# A nanobody against an Actinomycetota lipocalin-like protein

Target, a lipocalin-like domain-containing protein from Actinomycetota: MAIPPELLLGRWLHAHEEDTQDEMVFRPAAGKFPPARGRRGLDLKPDGSYAELRPGRDDRPEERAGRWTVEADDWLVVETESGASRRAMRIVAADGDAIVVRKPERE

Starting nanobody (VHH): QVQLVESGGGLVQAGGSLRLSCAASGFTDSILAMGWYRQAPGKEREFVAAIMWSGGNTYYADSVKGRFTISRDNAKNTVYLQMNSLKPEDTAVYYCAVVVNVPSLRYKYERYWGQGTQVTVSS

Folding the sequences together gives this model.
Amino acid sequence: MAIPPELLLGRWLHAHEEDTQDEMVFRPAAGKFPPARGRRGLDLKPDGSYAELRPGRDDRPEERAGRWTVEADDWLVVETESGASRRAMRIVAADGDAIVVRKPERE
Amino acid sequence: QVQLVESGGGLVQAGGSLRLSCAASGFTDSILAMGWYRQAPGKEREFVAAIMWSGGNTYYADSVKGRFTISRDNAKNTVYLQMNSLKPEDTAVYYCAVVVNVPSLRYKYERYWGQGTQVTVSS
Repeated sequence: MAIPPELLLGRWLHAHEEDTQDEMVFRPAAGKFPPARGRRGLDLKPDGSYAELRPGRDDRPEERAGRWTVEADDWLVVETESGASRRAMRIVAADGDAIVVRKPERE
Repeated sequence: QVQLVESGGGLVQAGGSLRLSCAASGFTDSILAMGWYRQAPGKEREFVAAIMWSGGNTYYADSVKGRFTISRDNAKNTVYLQMNSLKPEDTAVYYCAVVVNVPSLRYKYERYWGQGTQVTVSS
């Protein structure tokens, strides 16, 4: 079956310390993190609403509000309400304590 | 065969409380999450609350935050929903759900539903 949305709910921050060569790891925002300049994150709500969490402005969520879905079984698709950006992240694993995604291929 | 046994529903006056429970059995897979959904007549089934089985993080629909509390007993594979300050709009059939990892098929997930328990909140 497609990844159950229950496993994706909540506020997630990039735990870059746990990344591998090909994968990024996100952990629940309520957890403890080593010090870092700032962390990007995802806020995935049960009603399908989404906010991108960005560092930089006094750490308040300076939202890129939008929607999220799971497509093609294992793709987390996020899109801002403005429609200016749409991103798809392939989920490798989710278990309620972590979301692991494939790093985007870049040149 | 997976079984979900729900209990605790009933009739209650507005402002009252109920506690639902749901015990999961009959599976060999690991529980990843348990939760509650509800469906009122003429409406689609909607998310109420979920708890992650490892770590214990909880999530709620906005309509129930501050009034409902989900909790778990991992040893009994049981999830609870404490429902306080009940309103007539909480009237629905409440369904327990369990999400499991299928160990023989890495990255496979299954979700199972209970039969539902009726909650009726009178004004």

The site joined the target's N-terminal stretch, including a short helix bearing Glu6 and Leu7, to the strand and loop from Ala93 to Asp97. Target Leu9, Gly10 and Pro46 extended this mix of nonpolar surface and acidic side chains. Residues are numbered sequentially along each chain, without an antibody scheme. All structures and outcomes here were computed, not measured.

## CDR2, CDR3 and the acidic residues

Round 1 combined S54K and R111S. Binder Ser54 had hydrogen-bonded to target Asp97, while Arg111 had lain against target Met1 and formed a salt bridge with Glu6. Predicted affinity decreased sharply, and the nanobody could not be placed reliably. Losing the salt bridge was a plausible cause, though Lys54 may have contributed.

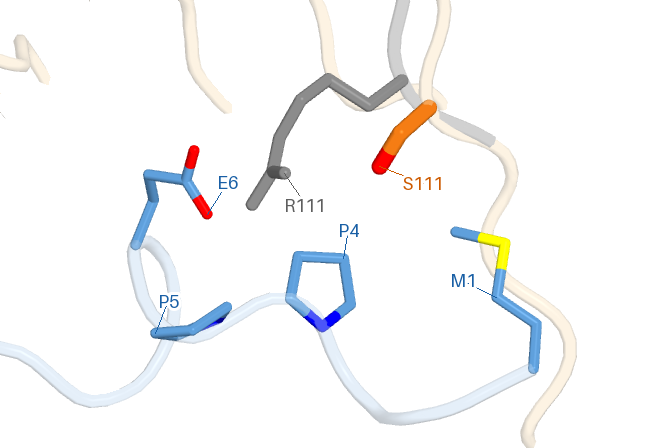
R111S near target Met1, Pro4 and Glu6, with the old side chain gray, the new one orange and target residues blue. In every panel, a dashed line is a polar contact in that particular model; the text goes by what most predictions agree on, which may be fewer bonds.

Round 2 made M52K alone on the starting design, replacing a CDR2 methionine that touched target Leu7 and Gly96. The modelled interaction got stronger, and this became the current lead. Lys52 kept the Gly96 contact and hydrogen-bonded to the backbone of target Leu9. Lysine probably suited the spot because it offers a similar reach with a donor at its tip. Elsewhere, binder Ala33 met target Glu6 and Arg111 met Pro4, while binder Tyr109 lost its hydrogen bond to the Ala94 backbone.

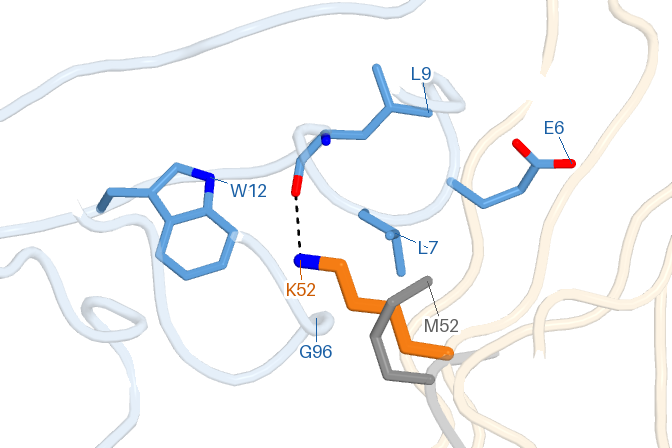
M52K among target Glu6, Leu7, Leu9, Trp12 and Gly96.

Round 3 introduced R106T and Y107F in CDR3, where Arg106 had paired with target Glu23 and Tyr107 had rested on Ala93. Predicted affinity was essentially unchanged, and neither substitution was kept. Thr106 made no lasting contact, while Phe107 covered target Val92 and Ala93. The Glu23 salt bridge and the tyrosine hydroxyl seemed dispensable, unless opposing effects cancelled.

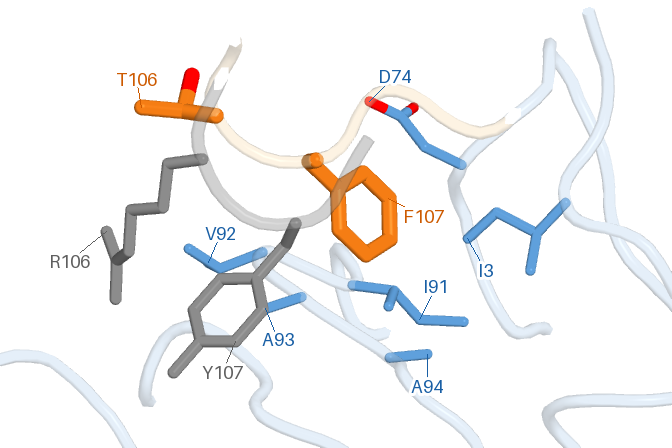
Y107F and R106T, with the old binder laid onto the new pose, near target Ile3, Asp74, Val92 and Ala93.

Round 4 tried G55S and K108R, at two positions without steady target contact. The pair came out ahead in the prediction and was carried forward. Ser55 only grazed target Asp97 and Arg108 still had no steady partner, so the contacts did not explain the gain.

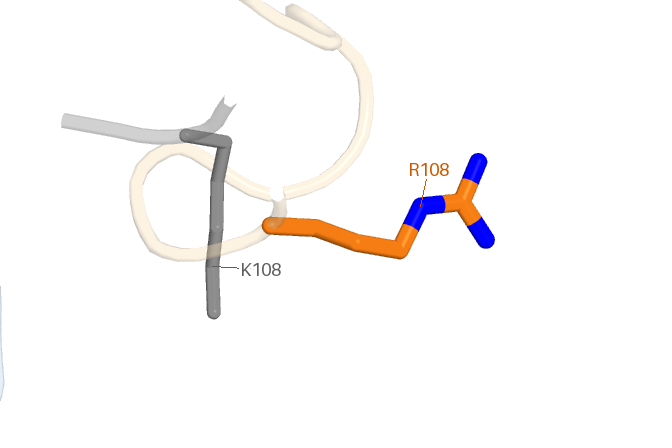
K108R, with no target residue close enough to be drawn.

## Around target Glu6 and Leu9

Round 5 paired K52M with R111Y. In the current lead, Lys52 hydrogen-bonded to the backbones of target Leu9 and Gly96, and Arg111 touched Pro4 while bridging to Glu6. The calculation strongly disfavored the variant and gave no dependable binding geometry. Methionine cannot donate those bonds and tyrosine has no positive charge, so both changes probably mattered.

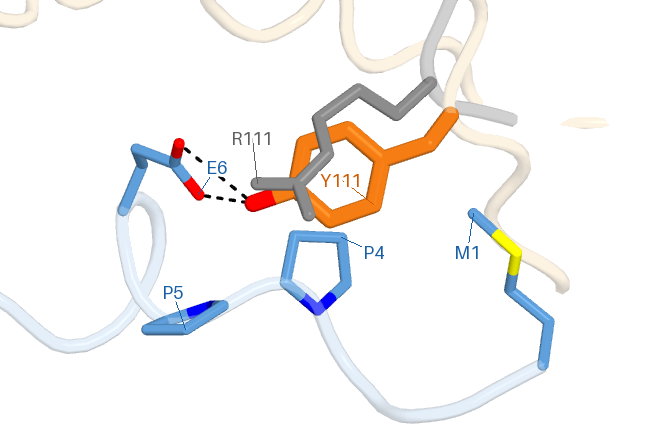
R111Y beside target Met1, Pro4, Pro5 and Glu6.

Round 6 made Y59R and Y107R. Binder Tyr59 had covered target Leu9 and Gly10, and Tyr107 had covered Val92 and Ala93. This design underperformed in silico by a wide margin. Arg59 kept the same neighbours, but Arg107 merely brushed target Met1. Flexible, charged side chains likely made poor replacements for rings on these nonpolar patches, though the cost could not be divided between them.

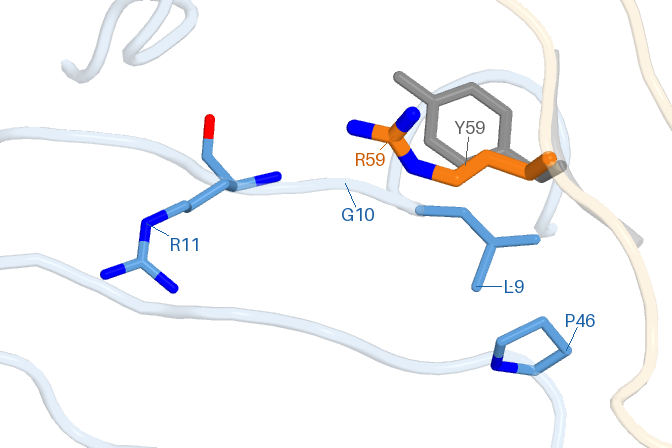
Y59R near target Leu9, Gly10, Arg11 and Pro46.

Round 7 used K52W and R111Y, replacing the lysine bonded to the target backbone and the arginine paired with Glu6. The modelled interaction got much weaker, and no trustworthy placement emerged. Tryptophan may have been too bulky for the lysine's place, compounding the lost charge pair.

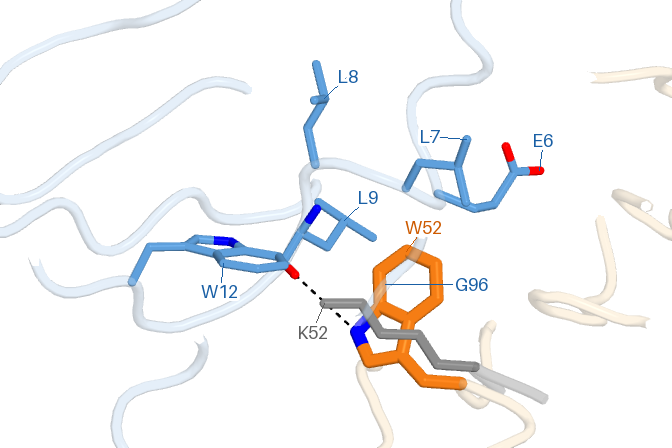
K52W among target Leu7, Leu9, Trp12 and Gly96.

Round 8 changed the same partners of target Leu9, Gly96 and Glu6 with K52H and R111W. It came out far behind in the prediction, with the complex left uncertain. Histidine is shorter than lysine and tryptophan is neutral, so presumably neither could reproduce the original polar contacts.

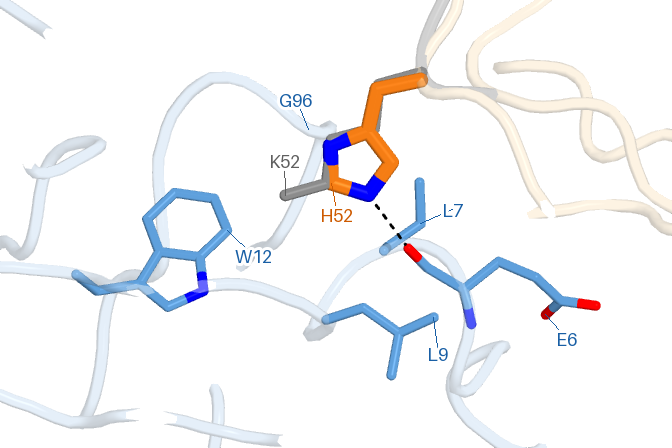
K52H among target Glu6, Leu7, Leu9, Trp12 and Gly96.

Round 9 combined S54I and R111E. Binder Ser54 by then only skimmed target Asp97, while Arg111 engaged Pro4 and Glu6. Predicted affinity decreased greatly. Ile54 found no stable contact, and binder Lys52 lost its hold on target Gly96. Glu111 still touched Pro4 but brought a negative charge close to Glu6, suggesting that repulsion had replaced attraction.

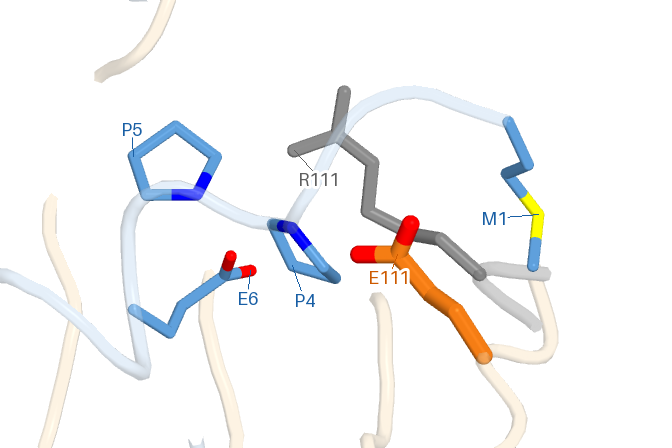
R111E beside target Met1, Pro4, Pro5 and Glu6.

## The short helix and its nonpolar flanks

Round 10 made L32V and Y109M. Leu32, in CDR1, had contacted target Leu7 and Asp95. Binder Tyr109 had nestled against target Ile3, Pro4, Leu7 and Ala94, and in the current lead again hydrogen-bonded to the Ala94 backbone. The pair was heavily disfavored by the calculation, which settled on no clear arrangement. Valine's shorter reach and the missing ring and hydroxyl could each have loosened the fit around Leu7.

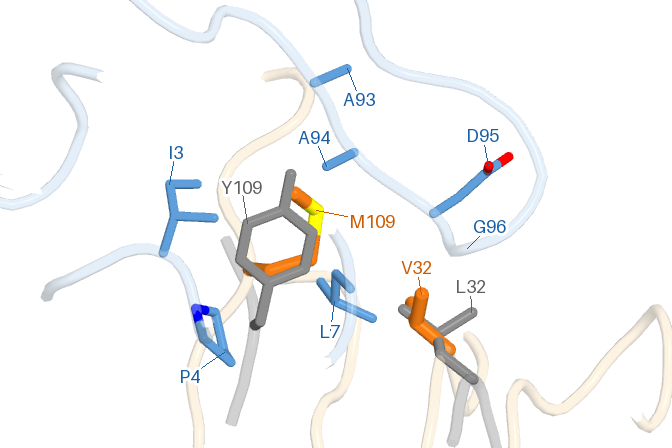
Y109M and L32V around target Ile3, Pro4, Leu7, Ala94 and Asp95.

Round 11 tested A97W and R111N. Binder Ala97 had only just reached target Glu6, the salt-bridge partner of Arg111. The modelled interaction got weaker. Trp97 pressed against Glu6, but binder Ala33, Ala50 and Val99 lost their contacts with it, and Asn111 scarcely reached Pro4. The added bulk apparently did not make up for the charge pair.

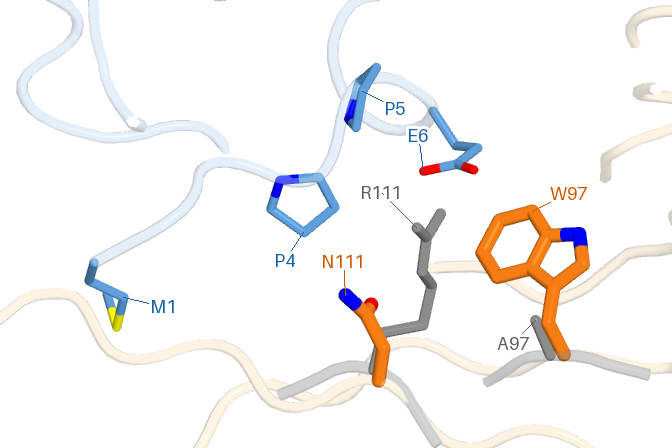
R111N and A97W near target Met1, Pro4, Pro5 and Glu6.

Round 12 brought in K52Q and Y107L, altering the binder's bonds to the Leu9 and Gly96 backbones and its ring over target Val92 and Ala93. The variant underperformed in silico. Gln52 bonded to the backbones of target Glu6 and Leu9, and Leu107 lay against Ile3, Ile91 and Val92. The lost charge, Gly96 bond or ring might each have been responsible.

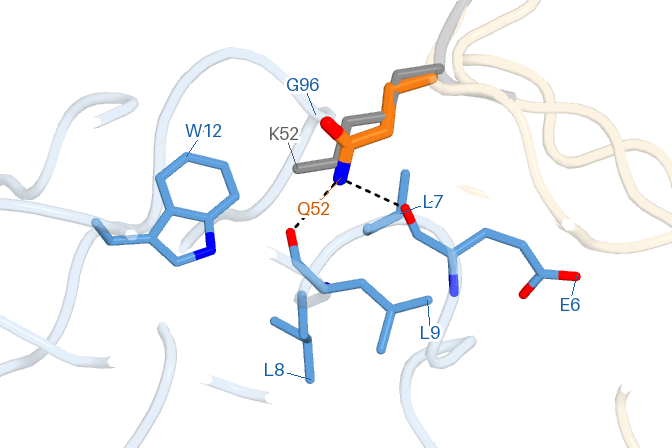
K52Q among target Glu6, Leu7, Leu9, Trp12 and Gly96.

Round 13 joined Y59F, at the ring over target Leu9 and Gly10, with A97L, at the alanine on the fringe of Glu6. Predicted affinity increased, and both entered the current lead. Phe59 preserved the ring's contacts, and Leu97 settled against Glu6 as binder Ala33 and Ala50 eased away. Leucine may have filled space beside the intact salt bridge, but neither substitution was tested alone.

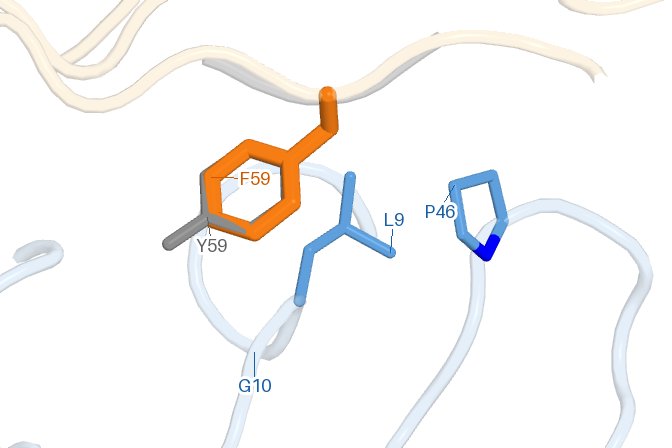
Y59F beside target Leu9, Gly10 and Pro46.

## CDR1 and the Glu6–Leu7 surface

Round 14 combined L32I and R111E. Binder Leu32 had leaned on target Leu7 and Asp95, and Arg111 had engaged Pro4 and Glu6. The modelled interaction got far weaker, leaving no credible complex to inspect. Repulsion from Glu6 was a likely contributor, as in round 9.

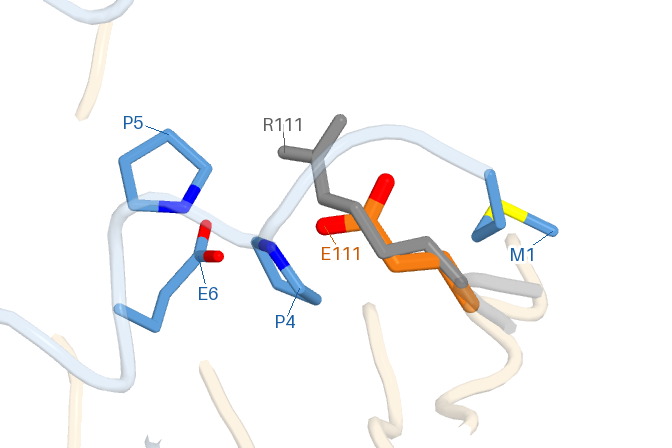
R111E near target Met1, Pro4, Pro5 and Glu6.

Round 15 paired L32I, at that Leu7 and Asp95 contact, with A50S, where the binder's alanine lightly touched target Glu6. The design came out behind in the prediction. Ile32 retained both neighbours, and Ser50 grazed target Glu6 and Leu9. The contacts explained little, though altered branching or a poorly satisfied hydroxyl could have carried a cost.

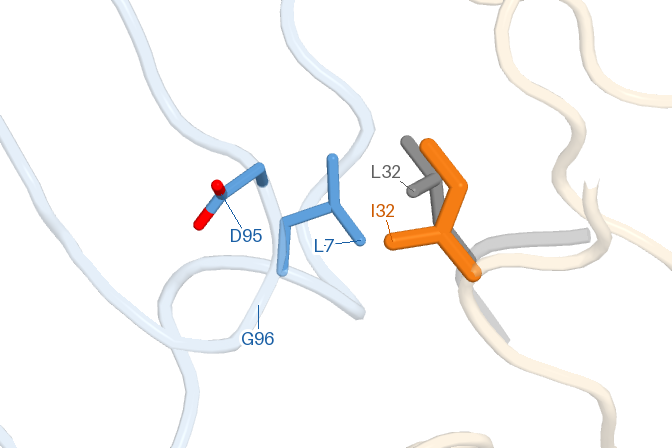
L32I beside target Leu7, Asp95 and Gly96.

Round 16 applied L32G and L97F, changing the leucine on target Leu7 and Asp95 and the leucine on Glu6. The calculation disfavored it. Gly32 hardly reached Leu7, while Phe97 stayed against Glu6. Binder Ser54 and Arg106 regained polar links to target Asp97 and Glu23, but Lys52 lost its Gly96 bond and Val99 its Glu6 contact. Poorer packing around the helix may have outweighed the gains.

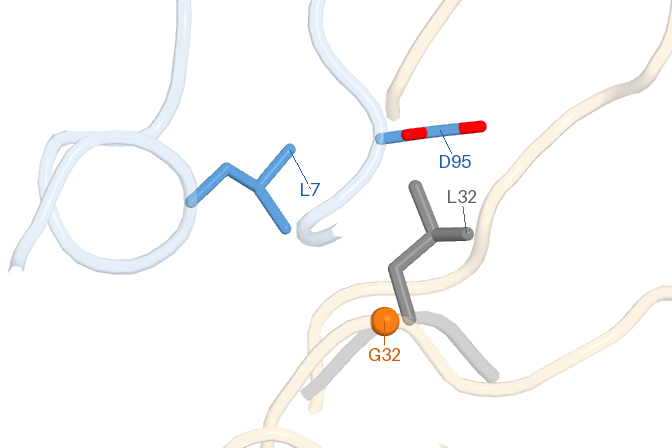
L32G beside target Leu7 and Asp95.

## The whole interface

The best design came from round 13 and carried M52K, G55S, Y59F, A97L and K108R. It far outperformed the starting nanobody in silico, with a confidently predicted interface.

Final sequence: QVQLVESGGGLVQAGGSLRLSCAASGFTDSILAMGWYRQAPGKEREFVAAIKWSSGNTFYADSVKGRFTISRDNAKNTVYLQMNSLKPEDTAVYYCLVVVNVPSLRYRYERYWGQGTQVTVSS

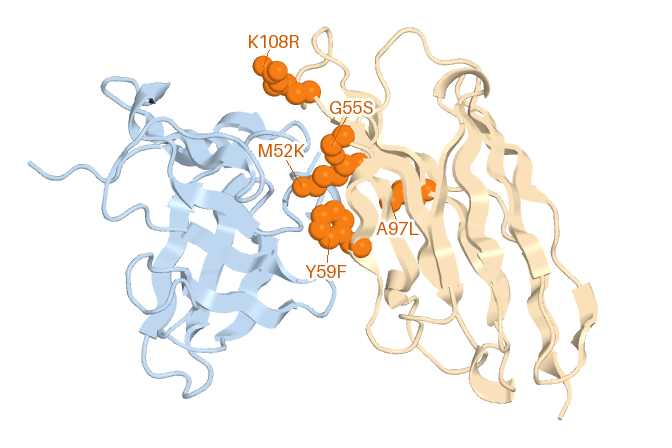
The final complex, with the target pale blue, the binder pale orange and side chains that differ from the start as orange spheres.

The predictions favored a binder that surrounded target Glu6 with a salt bridge from Arg111, a hydrogen bond from framework Tyr37, and aliphatic contacts from Leu97 and Val99. At binder position 52 they favored lysine, a long donor able to reach the Leu9 and Gly96 backbones. This was the only gain traced to a single substitution.

The nonpolar surface was best served by Leu32 and Tyr109 around target Leu7, Phe47 on Leu9 and Pro46, and a ring at position 59 over Leu9 and Gly10. Hydroxyls at positions 59 and 107 appeared optional, as did the salt bridge from Arg106.

The calculations argued against replacing Arg111, especially with an acid, against shortening or rebranching Leu32, and against giving up the rings at positions 59, 107 and 109. Each of these warnings rested on paired substitutions, and the most consistent was that every design lacking Arg111 had lower predicted affinity.